# Mutating a minibinder against phosphoribosylformylglycinamidine synthase

Our target is phosphoribosylformylglycinamidine synthase from a Chloroflexota bacterium.

Target sequence: MHRIEVFPKRYLPDTKGLGLVKEVIDLGITAVSDIRVVDIYWLDADLTSDELELICRGLLADPVTQEYQYDRDSRGGDGYHVI

Starting minibinder sequence: SNHGRRVFVKLKKDSPALALLVARASQLRLMAENATKKQKRQVRELAKEAVKKGTAIVDEVASPGATEKEIQAAMARIEKLFEKYEAKVEKVLN

Here is the predicted structure of the unmutated complex.
């Protein structure tokens, strides 16, 4: 089992997160300043490092706008709560 | 293969319970990101209900006197609340 995280490149806006901020404010919560989203995929397969890299780069992540990492946990940076 | 979301929340004020509420509301709405217009409306209404109930729980521990145990208990109640609403959203989407 492999756990893959896919997320926007750090220097790019998180458009999914920006939309969620607007939606959360519409639901009545105004104290939110930012939301970031990490997509997580679980692959139940025996994969070599090369095969895993090909899947991430070719299928799961948009190479222009996104980054990925596998078999690690992401961190939110200063001031973020991680859920 | 399964697909999930981890959500990172930045607030204007330090409130772990509020951050959890925002994250779980976000995850609930993300479940419907590719849904039909009708399904998205239904999910939005469920999210409104969940946020209203969740906000009441956050308010219980909003005072400076709230203990760590009270905050953690409130967060556990928020988790259980959203497990219930996620099940409702799954029925809307299926």

Every structure here is a computed model, and every effect on binding is predicted by scoring those models rather than measured.

1. We begin in the binder's first strand with R5->E, and the variant ranks about level with the starting design. The arginine forms a salt bridge with target D39 but sits near the positive charge of target K16. Glutamate reverses the situation, giving up the bridge and placing a negative charge beside D39, while still touching target V37. Perhaps each charge suits one neighbour and bothers the other. The starting design remains our parent sequence, the one on which the next mutation is made.

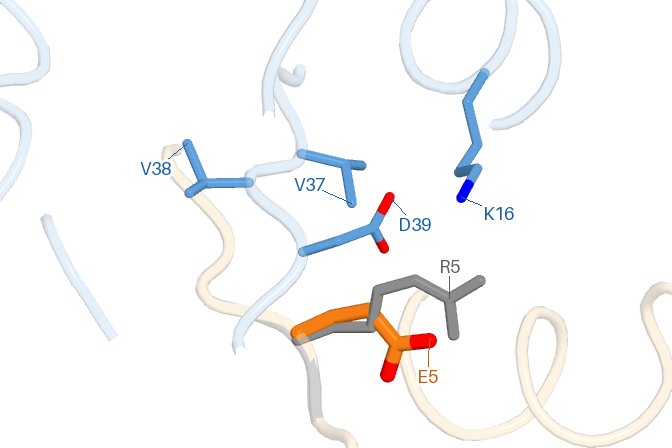
R5->E, with the old side chain in gray, the new one in orange, and target K16, V37, V38 and D39 in blue. Dashes in these pictures mark polar contacts in a single prediction; the description keeps to bonds found in a majority of the models.

2. One step along the strand, R6->Y is predicted to bind worse. Although it lies near target R3, the arginine makes a salt bridge to target E5 and a hydrogen bond to the backbone of S74. Tyrosine keeps the main-chain pairing with target V38 and lies against I40, W42 and I83, but both polar links disappear. The new hydrophobic contacts apparently cannot replace them, and we keep R6.

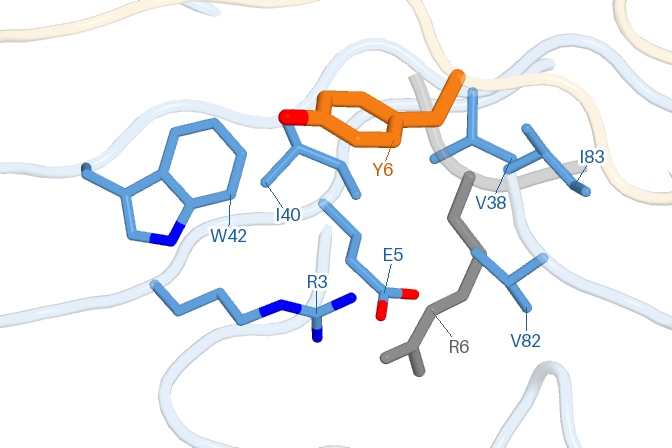
R6->Y among target R3, E5, V38, I40, W42, V82 and I83.

3. At the end of that strand, L11->H ranks lower than the parent sequence. Leucine rests against target V32. Histidine loses this nonpolar contact and gains a backbone hydrogen bond to target G79. Backbone bonds also vanish between binder V7 and target I83, and between binder K10 and target S33, which suggests that the leucine helps seat the strand. It stays.

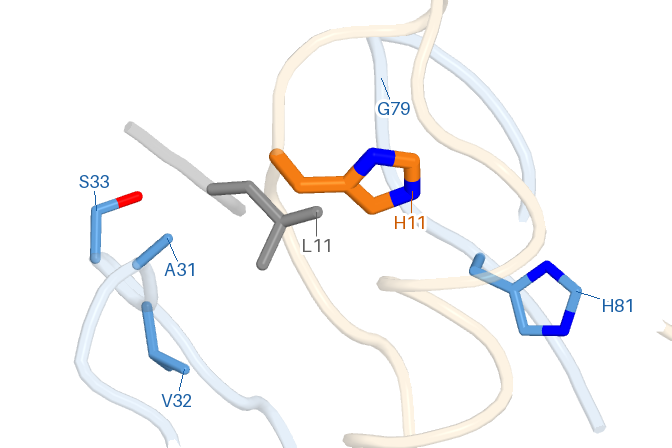
L11->H with target A31, V32, S33, G79 and H81.

4. Now to the binder's first helix, where R29->F is predicted to bind more tightly. Arginine offers a salt bridge to target E23, whereas phenylalanine spreads across L20, E23 and L27 on the target helix. This leucine-rich face plausibly prefers a broad nonpolar ring. E23 also finds a new partner in binder R44, and binder L18 reaches target I29, although binder A47 loses touch with L27. We carry F29 forward in the parent sequence.

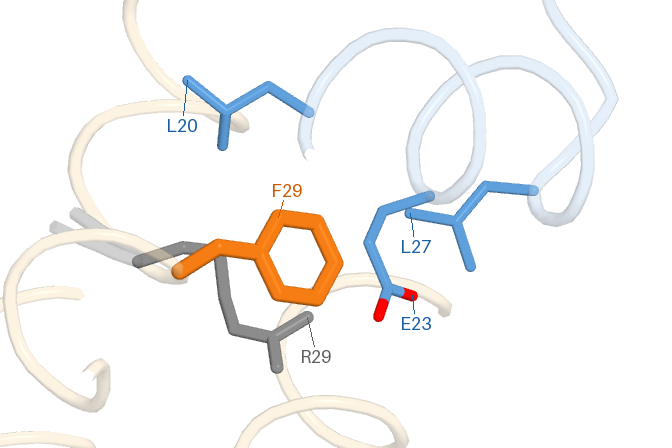
R29->F beside target L20, E23 and L27.

5. A turn earlier in the same helix, S26->N ranks far lower. Both serine and asparagine touch target L20, but with asparagine, binder L18 loses target I29 and binder V22 loses target I35. One reading is that the larger polar amide fits poorly in a tight space and disturbs the packing further along the helix. The parent sequence keeps its serine.

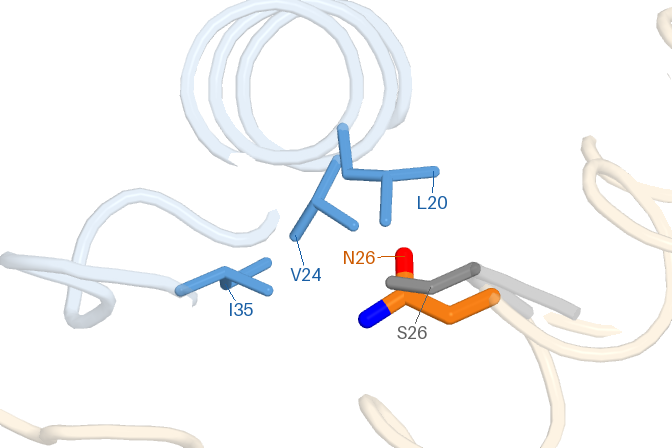
S26->N with target L20, V24 and I35.

6. In the binder's second helix, K48->L leaves predicted binding essentially unchanged. Lysine and leucine both lean on target L27, and in the variant binder R44 touches it too. Remember that lysine has a long hydrocarbon stem, which may already supply what leucine offers here. We do not adopt the mutation.

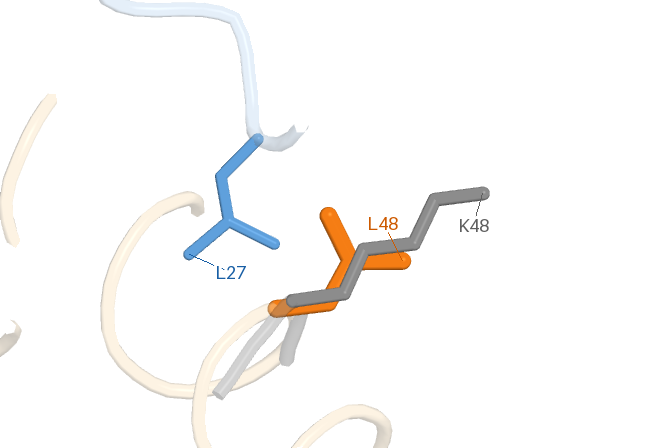
K48->L next to target L27.

7. Back in the binder's first helix, L20->G scores about the same as the parent sequence. This leucine only grazes target I83 in the current model, and glycine does likewise. Removing a whole side chain sounds drastic, but this one seems to contribute little to the interface. We continue with leucine.

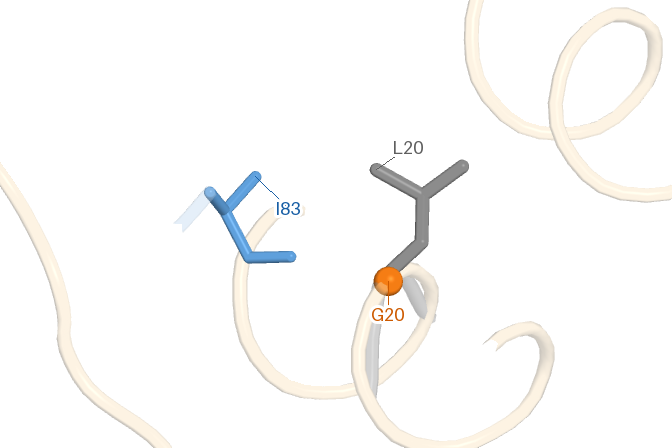
Binder L20->G near target I83.

8. We return to the first strand with R5->Y, which is superior by the score. Tyrosine lies against target V37 and D39, giving up the salt bridge to D39 and removing the positive charge near target K16. Next door, binder R6 gains contact with target D73 and a hydrogen bond to the S74 backbone, while binder K12 gains one to target S33. Since glutamate made no difference, the benefit may come from an uncharged ring that covers this surface without repelling either K16 or D39. Y5 joins F29 in the parent sequence.

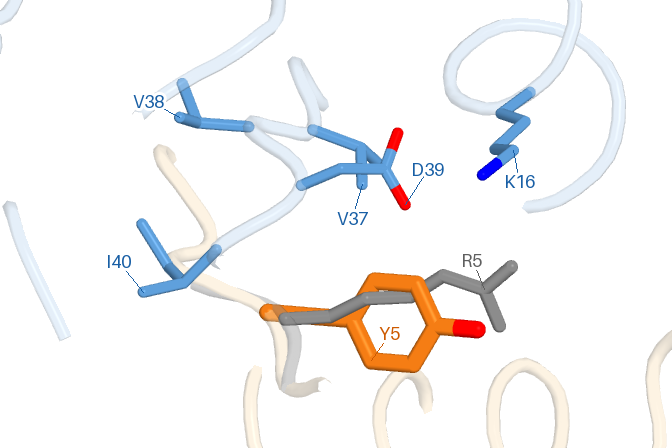
R5->Y with target K16, V37, V38, D39 and I40.

9. In the loop after the binder's first strand, D14->Q makes no appreciable difference to the ranking. Aspartate forms a hydrogen bond with target H81, which glutamine hardly reaches. Binder R6 also loses its salt bridge to target D73. Neither interaction appears decisive, and the parent sequence is unchanged.

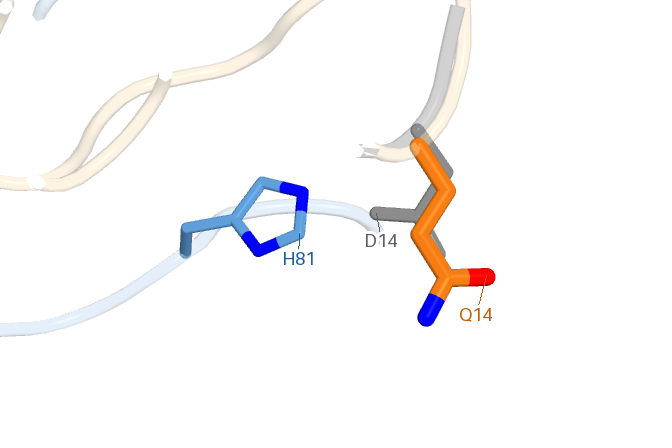
D14->Q beside target H81.

10. Within the first strand, V9->Y is predicted to bind more weakly. Both residues pair with the backbone of target H81, and tyrosine adds contacts with target I35 and I83. Meanwhile, hydrogen bonds from binder K12 to target S33 and from binder D14 to H81 are lost. The bulky ring may crowd its surroundings, though the contacts do not clearly explain the result. Touching more of the target is no guarantee of a better score, and V9 stays.

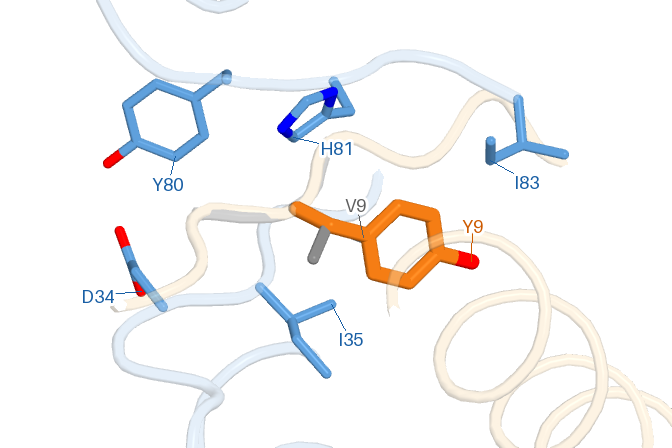
V9->Y among target D34, I35, Y80, H81 and I83.

11. At the neighbouring strand position, F8->D ranks higher. Phenylalanine touches a wide patch of the target, comprising R36, V38, S74, R75, G76, Y80 and V82. Aspartate retains only the Y80 and V82 contacts, along with the backbone pairing to R36. Binder R6 now settles against V38 and adds a hydrogen bond to S74, while leaving target D73. The smaller residue may make room for R6, and its charge may suit the nearby arginines, but it forms no salt bridge with the target, so the cause is uncertain. D8 enters the parent sequence alongside Y5 and F29.

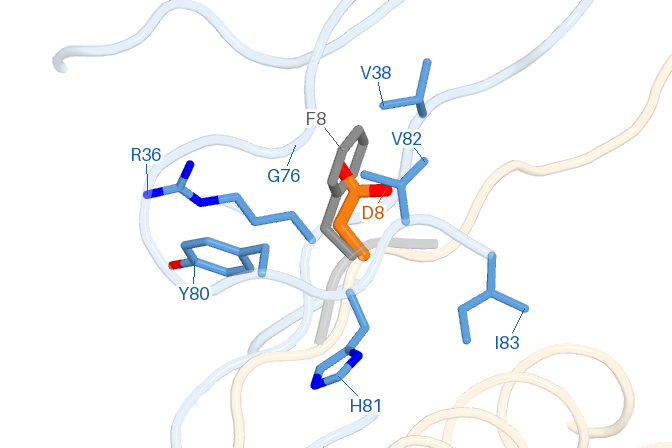
F8->D with target R36, V38, G76, Y80 and V82.

12. On this updated parent sequence, K48->L again comes out about even. Either side chain reaches from the second helix to target L27. Binder R44 switches its salt bridge from target E23 to D26 and also touches L27, a rearrangement with no evident net benefit. Lysine remains.

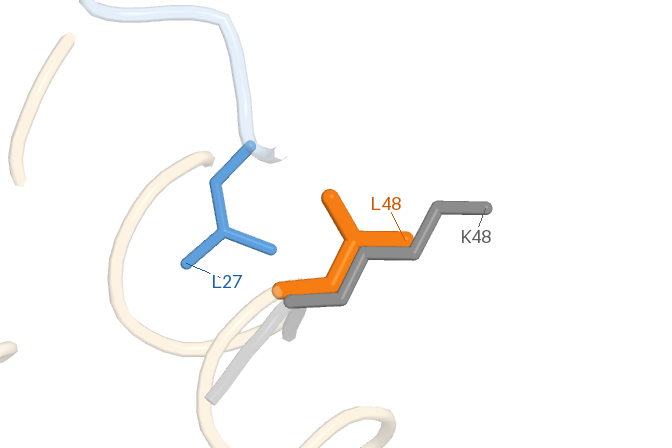
K48->L shown against target L27.

13. Near the start of the binder's first strand, H3->V is predicted to bind about as well as the parent sequence. Histidine forms a hydrogen bond with target D39 and touches target Y41, while valine preserves only the Y41 contact. The hydrogen bond may be worth little, or valine's liking for strands may offset its loss. We stay with histidine.

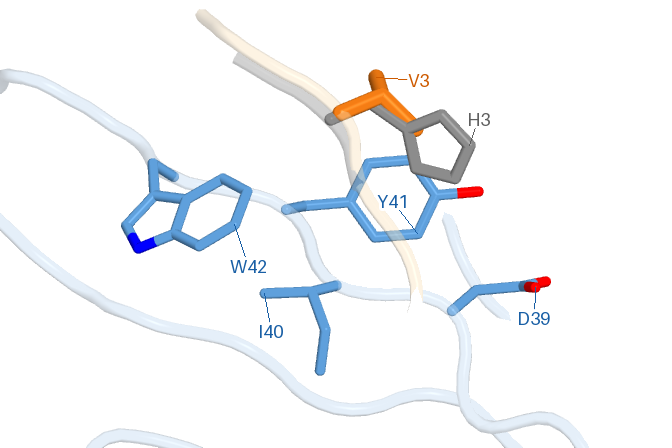
H3->V alongside target D39, I40, Y41 and W42.

14. At the binder's amino terminus, S1->A ranks neither higher nor lower. Serine and alanine both just brush target W42 and L43, so the hydroxyl seems to have no particular job. Some hydrogen bonds shift elsewhere in the interface without moving the ranking, and the mutation is set aside.

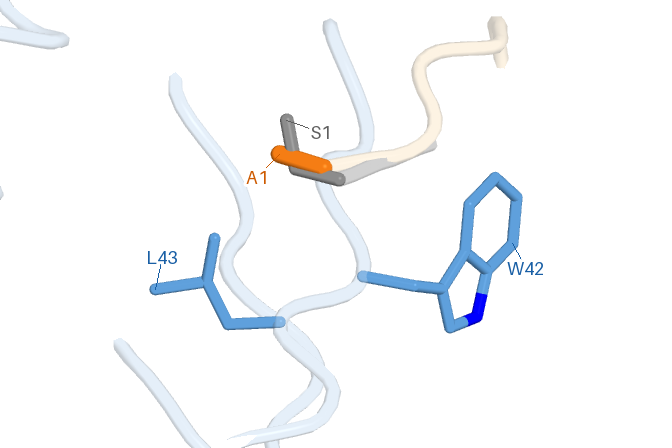
S1->A near target W42 and L43.

15. Toward the far end of the strand, K10->R is comparable to the parent sequence by the score. Arginine preserves the backbone pairing with target S33 and D34, as well as the contacts with D34 and Y80. The bond from binder D14 to target H81 drops out, again without apparent cost. Either long, positive side chain seems to serve, and we retain lysine.

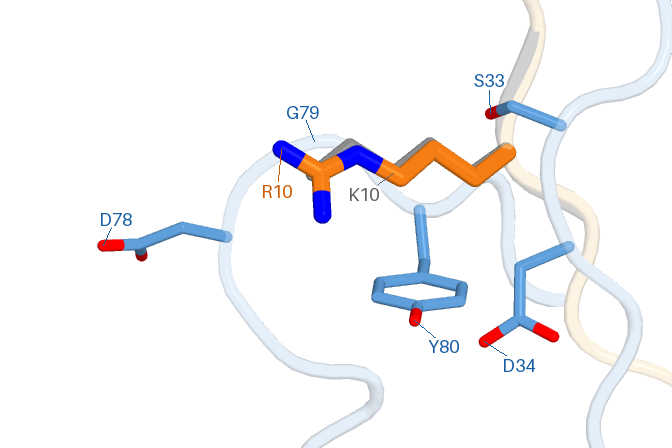
K10->R with target S33, D34, D78, G79 and Y80.

16. In the second helix, R44->H leaves the ranking about where it is. Arginine forms a salt bridge with target E23, whereas the shorter histidine only skims E23 and L27. That bridge therefore looks dispensable, as charge pairs often are when water competes for them. The parent sequence stands.

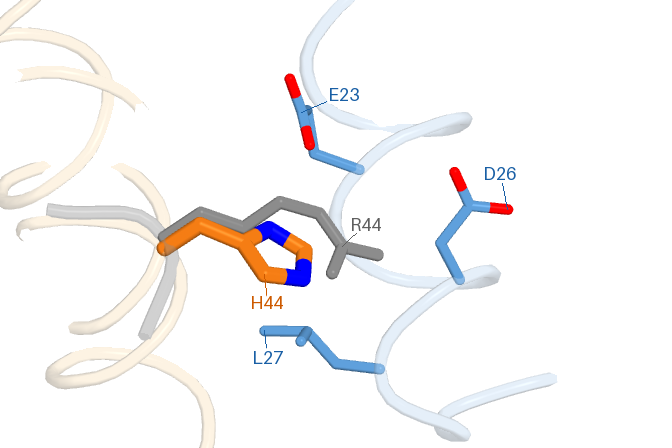
R44->H near target E23, D26 and L27.

17. With N2->V, at the beginning of the first strand, predicted binding holds steady. Asparagine and valine each rest against target W42 and pair with its backbone. Because that pairing uses main-chain atoms, the polarity of the side chain probably matters little. We keep N2.

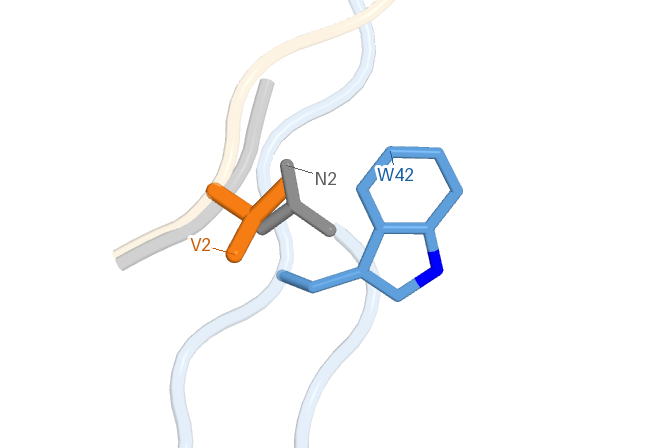
N2->V beside target W42.

18. We revisit the binder's first helix with L20->F, and the variant roughly ties with the parent sequence. Phenylalanine touches target I83, just as leucine does in the current model. With glycine also tolerated earlier, this position appears largely indifferent to side-chain size. Leucine stays.

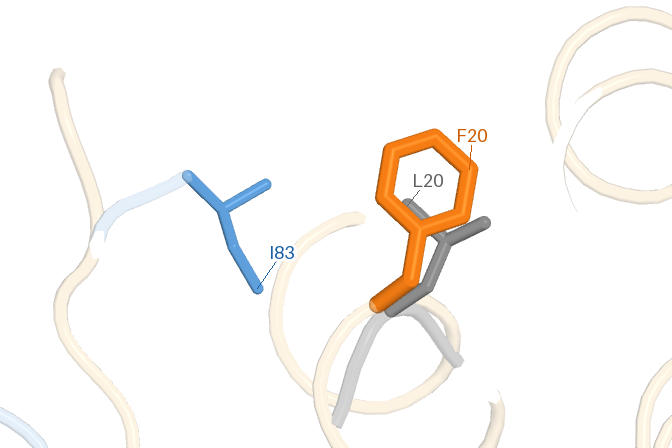
Binder L20->F next to target I83.

19. Further along that helix, L30->Y is predicted to bind far worse. Leucine nestles against target L20 and V37, spanning the target's helix and strand. Tyrosine keeps V37 and gains a hydrogen bond to target D39, but both it and binder F29 lose target L20. On the binder's strand, R6 loses its bond to the target S74 backbone, and D8 loses target V82. The likely explanation is that a longer, polar-tipped ring fits this nonpolar site badly and unsettles the wider interface. We keep L30.

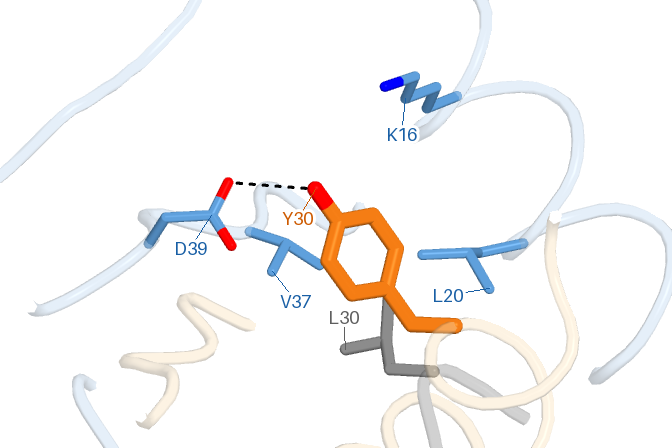
L30->Y among target K16, L20, V37 and D39.

The best design overall is thus variant 11, which carries R5->Y, F8->D and R29->F. It ranks far higher than the starting design, and its interface is predicted with confidence.

Final sequence: SNHGYRVDVKLKKDSPALALLVARASQLFLMAENATKKQKRQVRELAKEAVKKGTAIVDEVASPGATEKEIQAAMARIEKLFEKYEAKVEKVLN

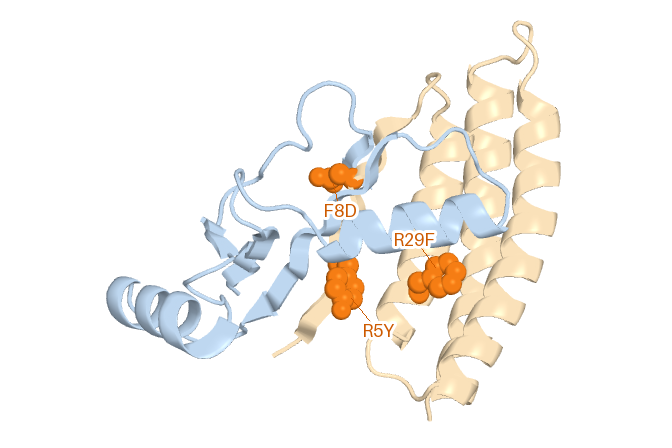
The whole final complex, with the target in pale blue, the binder in pale orange and the side chains that differ from the start as orange spheres.

So what does this target want from a binder? The predictions favor a strand, binder positions 2 to 11, whose backbone pairs with the target between S33 and W42 and also with H81 and I83. Along it, they favor an uncharged aromatic at position 5, between target K16 and D39, and an arginine at 6 that reaches target E5 and S74. Aspartate is preferred to phenylalanine at 8, for uncertain reasons, while a compact valine suits 9 and a nonpolar leucine at 11 meets target V32.

The predictions also favor a mostly hydrophobic helical face against target L20, V24, L27 and I29. Here the binder does best with a small serine at 26, phenylalanine at 29 and leucine at 30, all gathered around target L20. Binder positions 1, 2, 3, 10, 14, 20, 44 and 48 tolerate the substitutions tried but gain nothing from them.

What the models advise against most strongly is extra bulk with a polar tip near target L20, whether asparagine at binder position 26 or tyrosine at 30. They also disfavor tyrosine at 6 or 9 and histidine at 11. A new contact or hydrogen bond is not expected to help if the side chain that makes it disturbs the fit of its neighbours.